Interviewer: A phenylalanine on a strand, with helical arginines nearby, marks this site on bacterial glycine–tRNA ligase. Our binder is a 68-residue minibinder.

The target sequence is: MAFLIDAYYEEEVKGEKRAVLKFHPRLAPIKAAIFPLVNKDGMPEIAKNIEADLRKSLKVFYDDKGAVGRRYRRQDEAGTPYCITVDTQTIEDKTVTVRERDTMEQERIAIDRLTGYLLNKLHNV

The starting design is: GPSLEDIGDDFYTIAFLMLHVAIAYDEVAASGSPDAEEMMRELIRRFEKLIERLERTTEDYIEYLKNQ

Predicted starting complex, target first:
Amino acid sequence: MAFLIDAYYEEEVKGEKRAVLKFHPRLAPIKAAIFPLVNKDGMPEIAKNIEADLRKSLKVFYDDKGAVGRRYRRQDEAGTPYCITVDTQTIEDKTVTVRERDTMEQERIAIDRLTGYLLNKLHNV
Amino acid sequence: GPSLEDIGDDFYTIAFLMLHVAIAYDEVAASGSPDAEEMMRELIRRFEKLIERLERTTEDYIEYLKNQ
Repeated sequence: MAFLIDAYYEEEVKGEKRAVLKFHPRLAPIKAAIFPLVNKDGMPEIAKNIEADLRKSLKVFYDDKGAVGRRYRRQDEAGTPYCITVDTQTIEDKTVTVRERDTMEQERIAIDRLTGYLLNKLHNV
Repeated sequence: GPSLEDIGDDFYTIAFLMLHVAIAYDEVAASGSPDAEEMMRELIRRFEKLIERLERTTEDYIEYLKNQ
């Protein structure tokens, strides 16, 4: 358990350069960030409700400032392992995207399964 | 030079990062980890770099105002 904080560094993943702090997920100050894709159409309200629910179990952060790409970069620099985006599809089917910091892979998860999904991911690291 | 929007986003980003470095510091200090002191020193160094970024962003804003 000697190295619980990964180094801050620049890397290239999927052809995209980024600055990232690779905290061990259990030590990251924020476990998940939640974003509305845009600040309209009820997306901020849905995102704030998700934040309120997740906050019962996890340290989370709501961010609606600037373009979504800037928000992802802020979280990468802070070492946040998961980012959740509420988008247009969320309005239709109550699913959100979850991006994993290290791989930059995204998966679409039902809102009512989010807490269990994230707790399972954080437990199994 | 950077636009007013870019400068504003930089201020917000710096404030966000300072907050989360401070949270990480507090959690490491409370952790009981044998590595806590070294980790806190690294977090302080990162905070010092954020202060330097803040100074640069402030200079950018002052320069923006001079060019209005």

Designer: However plausible they sound, all the structures and binding effects here are computed, not measured. Each round mutates the current lead, meaning the best binder so far, and is compared with it.

Interviewer: True or false: Ala24→Ser + Asp35→Gly strengthens binding.

Designer: False; predicted binding gets weaker. Neither this variant nor the start can be placed reliably on the target, so contacts offer no explanation. Serine in binder helix 1 and glycine in helix 2 may both cost helical stability.

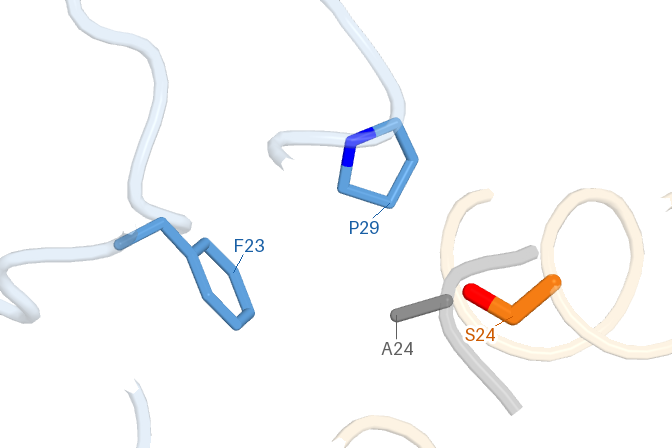
Ala24→Ser near target Phe23 and Pro29, with the old side chain gray, the new one orange and target residues blue. These views use one predicted model apiece and draw its polar contacts as dashes; the description keeps to bonds found in a majority of the models.

Interviewer: In which direction does Asp9→Tyr + Arg46→Met push binding?

Designer: Downward, in the prediction. Each helix trades a charge for a more hydrophobic side chain, but the binding geometry remains uncertain, and I can't separate the two effects.

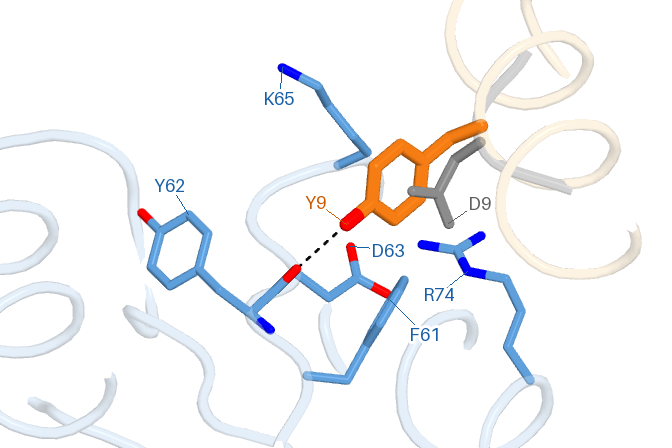
Asp9→Tyr near target Phe61, Asp63 and Arg74, with the old binder laid onto the new pose.

Interviewer: Should I expect Glu27→Tyr to boost binding?

Designer: No, expect no change. An aromatic ring replaces an acid on helix 1, and the binder still has no dependable placement.

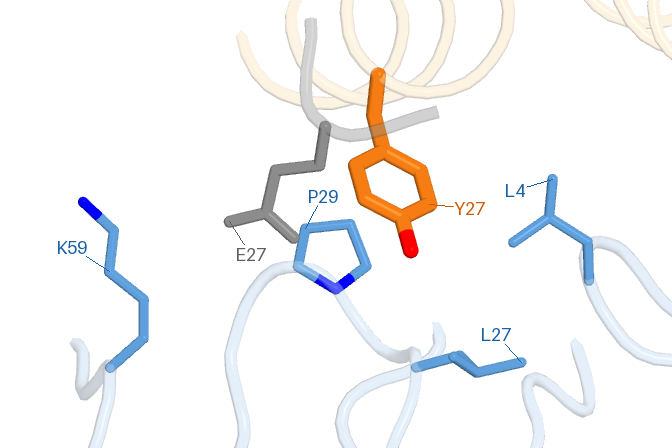
Glu27→Tyr with target Leu27, Pro29 and Lys59.

Interviewer: Tag the Ala24→Leu variant: better, worse or tie.

Designer: A predicted tie. Extra hydrophobic bulk at this helix 1 position leaves the docking just as unclear.

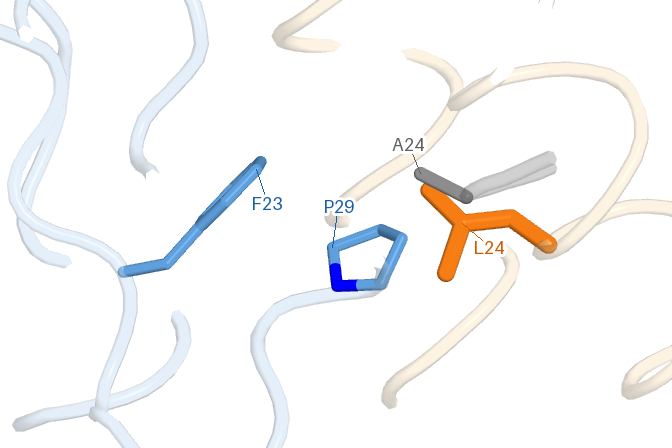
Ala24→Leu beside target Phe23 and Pro29.

Interviewer: Could you help me understand how Asp9→Leu + Arg53→Leu affects recognition of the target?

Designer: Modelled recognition suffers. Leucine replaces a charged residue on each helix, but there are no trustworthy contacts to interpret. The starting design remains the current lead.

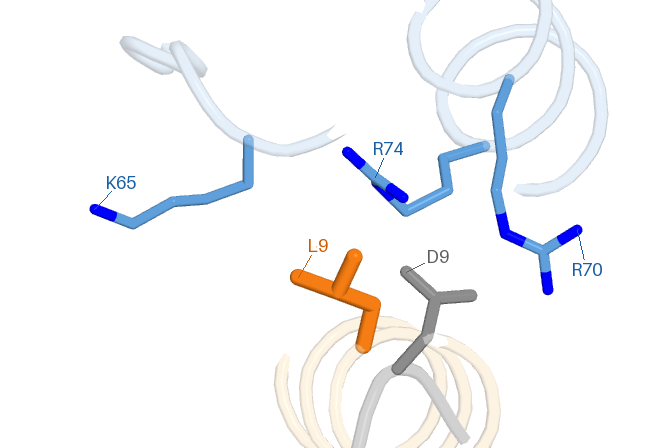
Asp9→Leu with target Lys65, Arg70 and Arg74.

Interviewer: True or false: Phe16→Tyr + His20→Val strengthens binding.

Designer: True, predicted binding improves greatly, and the binder now takes a definite position. On its first helix, Tyr16 nestles against target Phe61, Arg74, Gln75 and Ala78, and hydrogen-bonds to Gln75 and Thr80. Binder Val20 rests on target Pro29.

Tyrosine plausibly suits a patch offering both nonpolar surface and polar partners, while a compact valine may fit the proline ring better than a polar histidine. Neither gets sole credit, and both are carried forward.

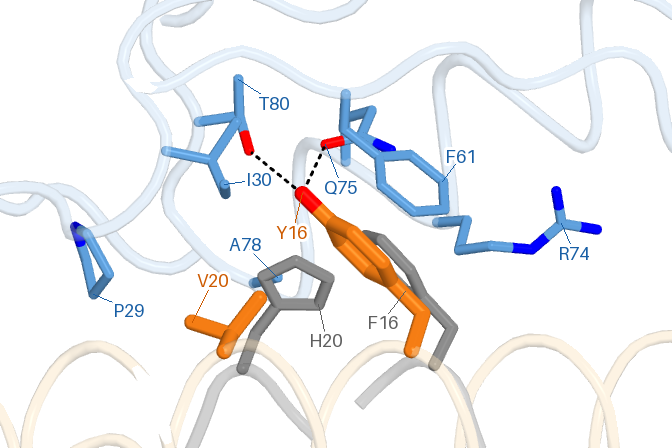
Phe16→Tyr + His20→Val among target Pro29, Phe61, Arg74, Gln75, Ala78 and Thr80.

Interviewer: In which direction does Arg45→Lys push binding?

Designer: Nowhere; the prediction stays put. Neither side chain at this helix 2 position keeps in touch with the target, and the charge is conserved.

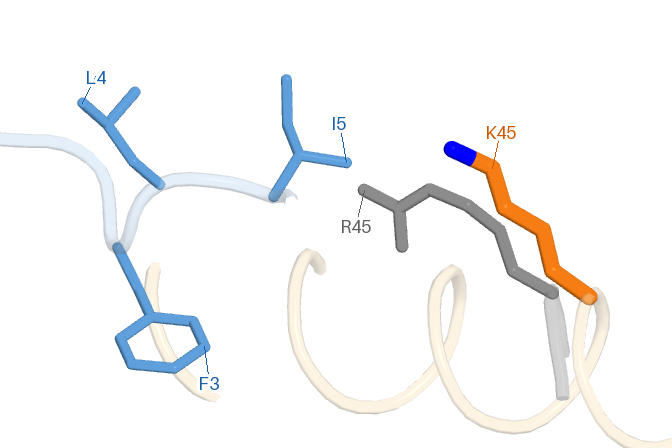
Arg45→Lys with target Phe3, Leu4 and Ile5.

Interviewer: Should I expect a boost from Tyr12→Trp?

Designer: No, expect much the same binding. Either ring on helix 1 lies against target Lys65, so the larger one apparently finds nothing extra to hold.

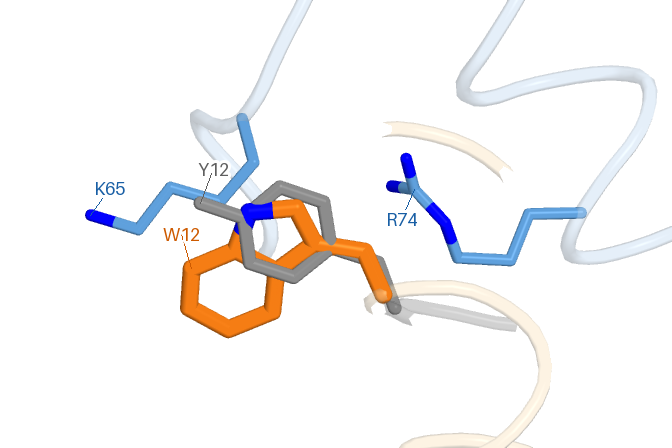
Tyr12→Trp beside target Lys65 and Arg74.

Interviewer: Better, worse or tie for Glu42→Arg?

Designer: A tie, as computed. The helix 2 glutamate only grazes target Leu4, Leu21 and Phe23, whereas arginine hydrogen-bonds to the target's Asp6 backbone and leans on Ala7 and Phe23. However, binder Asp9 loses its salt bridge to target Arg70, and binder Arg53 approaches the like-charged target Arg73. Gains and losses may cancel.

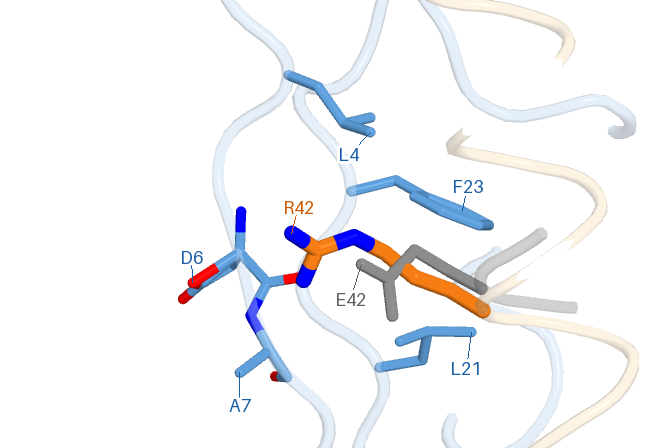
Glu42→Arg with target Asp6, Ala7 and Phe23.

Interviewer: I wonder what Val20→Phe does to recognition.

Designer: Recognition is predicted to suffer. Valine sits against target Pro29, but with phenylalanine the binder no longer docks convincingly. The ring is probably too large for that space.

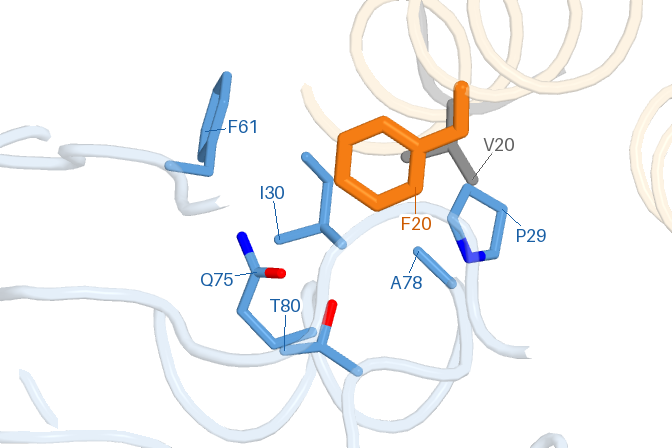
Val20→Phe among target Pro29, Ile30, Phe61 and Ala78.

Interviewer: True or false: Tyr12→Asp + Glu48→Met strengthens binding.

Designer: False; computed binding is essentially unchanged. Binder position 12 exchanges packing against target Lys65 for salt bridges to Lys65 and Arg74. On helix 2, position 48 has no lasting partner either way, while binder Glu38 picks up target Ile5. Salt bridges carry a cost in displaced water, so these may merely compensate for the missing ring.

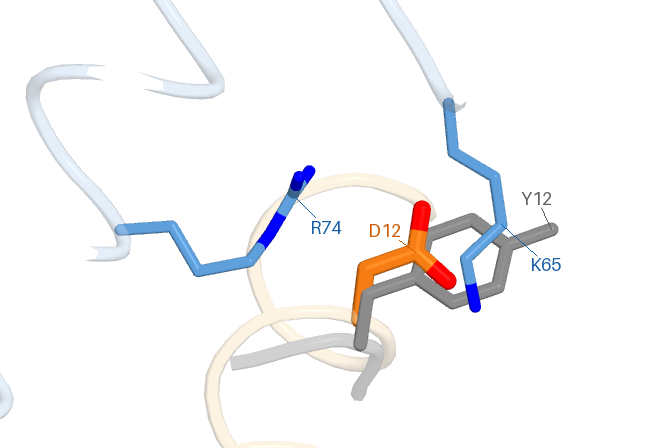
Tyr12→Asp with target Lys65 and Arg74.

Interviewer: Which way does Thr13→Trp + Arg46→Ile push binding?

Designer: Downward, by prediction. In the current lead, Thr13 on helix 1 touches target Arg74, and Arg46 on helix 2 touches target Tyr8 and Glu77. The variant has no reliable placement. Tryptophan could crowd the interface, but this round alone can't assign blame.

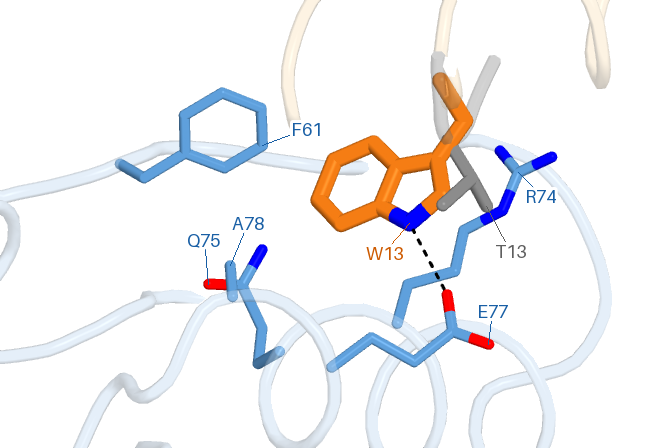
Thr13→Trp near target Arg74, Glu77 and Ala78.

Interviewer: Should I expect Met39→Gln to boost binding?

Designer: Yes, a boost is predicted. This helix 2 position moves from target Phe23 and Pro29 to Leu4. Binder Tyr12 gains contact with target Arg74, although binder Tyr16 loses its hydrogen bond to target Thr80 and binder Leu19 leaves target Phe61. That mixed exchange doesn't clearly explain the gain. Gln39 joins the current lead.

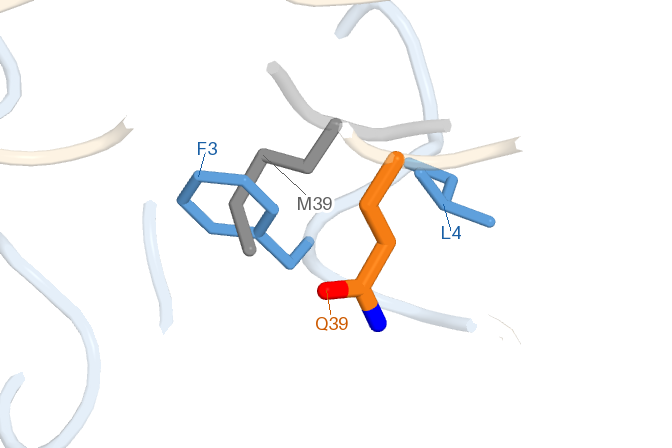
Met39→Gln near target Phe3 and Leu4, with the old binder superimposed on the new pose.

Interviewer: Tag Glu38→Arg + Arg53→Lys as better, worse or tie.

Designer: Worse, in the prediction. On helix 2, Glu38 only brushes target Leu4, while Arg53 forms a salt bridge with target Glu77. Neither replacement holds a contact, and the binder shifts. Despite some new contacts, binder Leu17 leaves target Glu77, and binder Glu27 loses its salt bridge to target Lys59. Lysine may lack arginine's reach, though either mutation could be responsible.

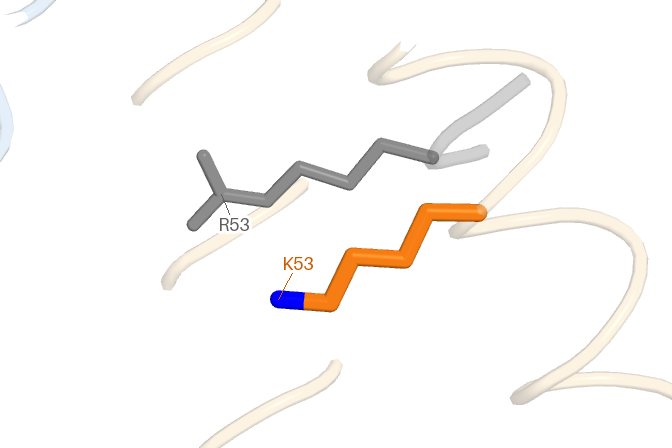
Arg53→Lys with the old binder laid onto the new pose and no target residue near enough to draw.

Interviewer: Help me understand the effect of Tyr16→Lys + Val20→Leu on recognition.

Designer: Modelled recognition suffers severely. The binder sits differently, with both new side chains touching only target Phe61. Position 16 gives up target Arg74, Gln75 and Ala78, and position 20 gives up target Pro29 and Ala78. Lysine may be unwelcome beside the target's arginine, and leucine may be too long for valine's place.

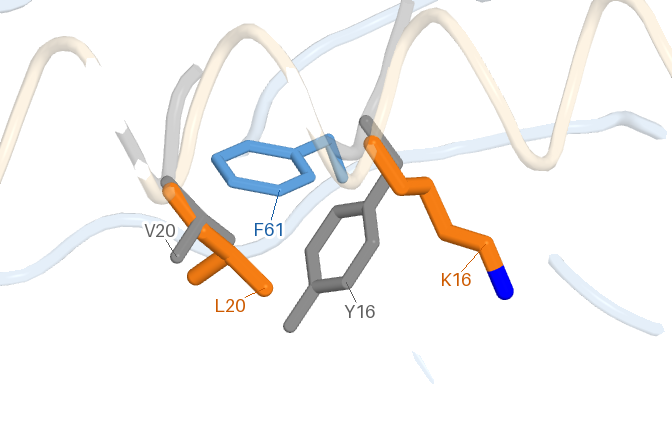
Tyr16→Lys + Val20→Leu beside target Phe61, with the old binder overlaid on the new pose.

Interviewer: True or false: Arg46→Ile on its own strengthens binding.

Designer: True, predicted binding improves. Arginine here only skims target Tyr8, Leu21 and Glu77, whereas isoleucine settles against Leu21, likely a better hydrophobic match. Binder Glu5 also gains packing with target Arg70, and binder Ala24 with target Phe23. Ile46 is kept. This points to Trp13 as the trouble in the earlier pair, although that variant also lacks Gln39.

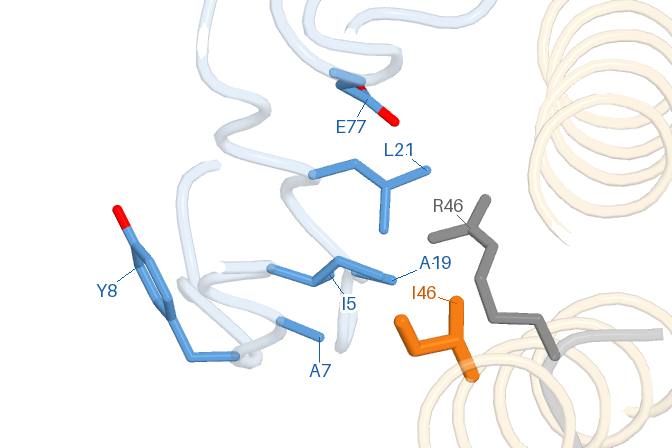
Arg46→Ile among target Ile5, Tyr8, Leu21 and Glu77.

Interviewer: In which direction does Tyr16→Phe + Arg53→Ala push binding?

Designer: Steeply downward, as modelled. Phenylalanine keeps tyrosine's packing and adds target Ile30, but loses the hydrogen bond to target Gln75. Alanine removes the salt bridge to target Glu77, along with a contact to the like-charged target Arg18. New helix 2 contacts with target Ile5 and Tyr8 evidently don't compensate. Either polar loss could matter.

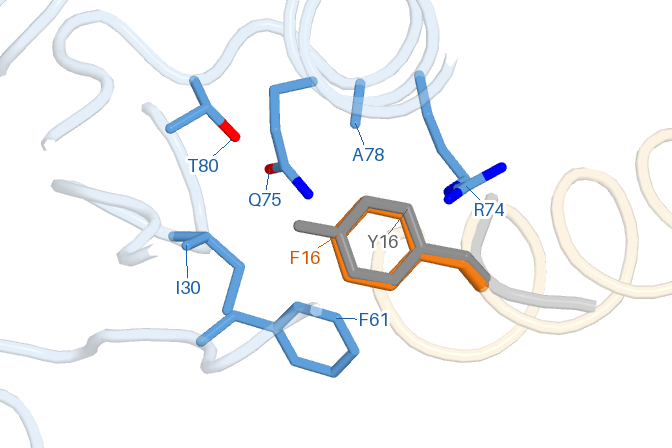
Tyr16→Phe among target Ile30, Phe61, Arg74 and Gln75.

Interviewer: Should I expect Tyr12→Asp + Tyr16→Leu to boost binding?

Designer: No, expect no real change. Binder Leu16 preserves the packing against target Phe61, Arg74, Gln75 and Ala78 without the hydrogen bond, and binder Asp12 adds a salt bridge to target Lys65. Elsewhere the binder gains packing with target Leu4, Ile30 and Phe61, but loses a hydrogen bond to Arg74 and a contact with Phe23. Tyrosine's hydroxyl thus seems dispensable in this combination, which casts suspicion on Arg53→Ala in the previous round.

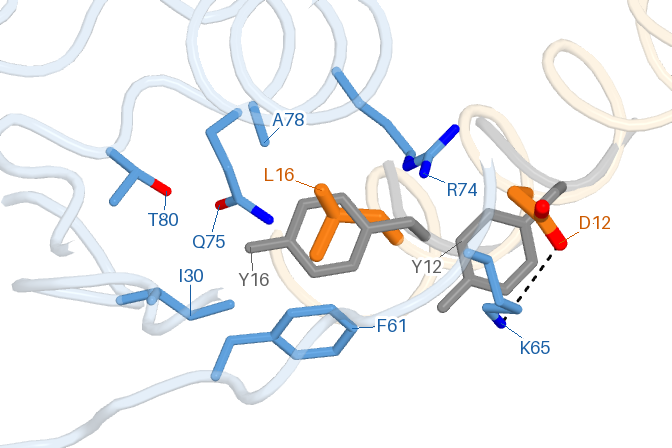
Tyr12→Asp + Tyr16→Leu with target Phe61, Lys65, Arg74 and Gln75.

Interviewer: Which design ranks highest overall?

Designer: The one carrying Phe16→Tyr + His20→Val + Met39→Gln + Arg46→Ile. It is predicted to bind far better than the start, with a confidently modelled interface.

Its sequence is: GPSLEDIGDDFYTIAYLMLVVAIAYDEVAASGSPDAEEQMRELIRIFEKLIERLERTTEDYIEYLKNQ

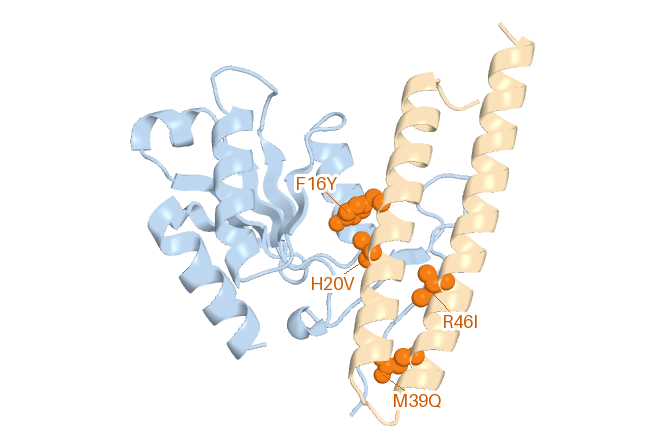
The whole final complex, with the target pale blue, the binder pale orange and side chains that differ from the start as orange spheres.

Interviewer: So what does this target want from a binder?

Designer: The predictions favor an uncharged, well-packed side chain at binder position 16, against target Phe61, Arg74, Gln75 and Ala78. Tyrosine serves, and leucine ties when paired with Asp12. They also favor a compact valine at binder position 20 against target Pro29, isoleucine at 46 against target Leu21, and glutamine over methionine at 39, near the start of the target chain.

Complementary charges surround that core. Binder Glu5, Asp6 and Asp9 pair with target Arg70, and Asp9 also with target Arg74. Binder Glu27 pairs with target Lys59, and binder Arg53 with target Glu77. Binder position 12 is permissive, accepting a ring or an acid.

The predictions discourage a bulky ring at binder position 20 and probably at 13. They also argue against lysine at 16 and against replacing Arg53, though both of those warnings rest on paired mutations.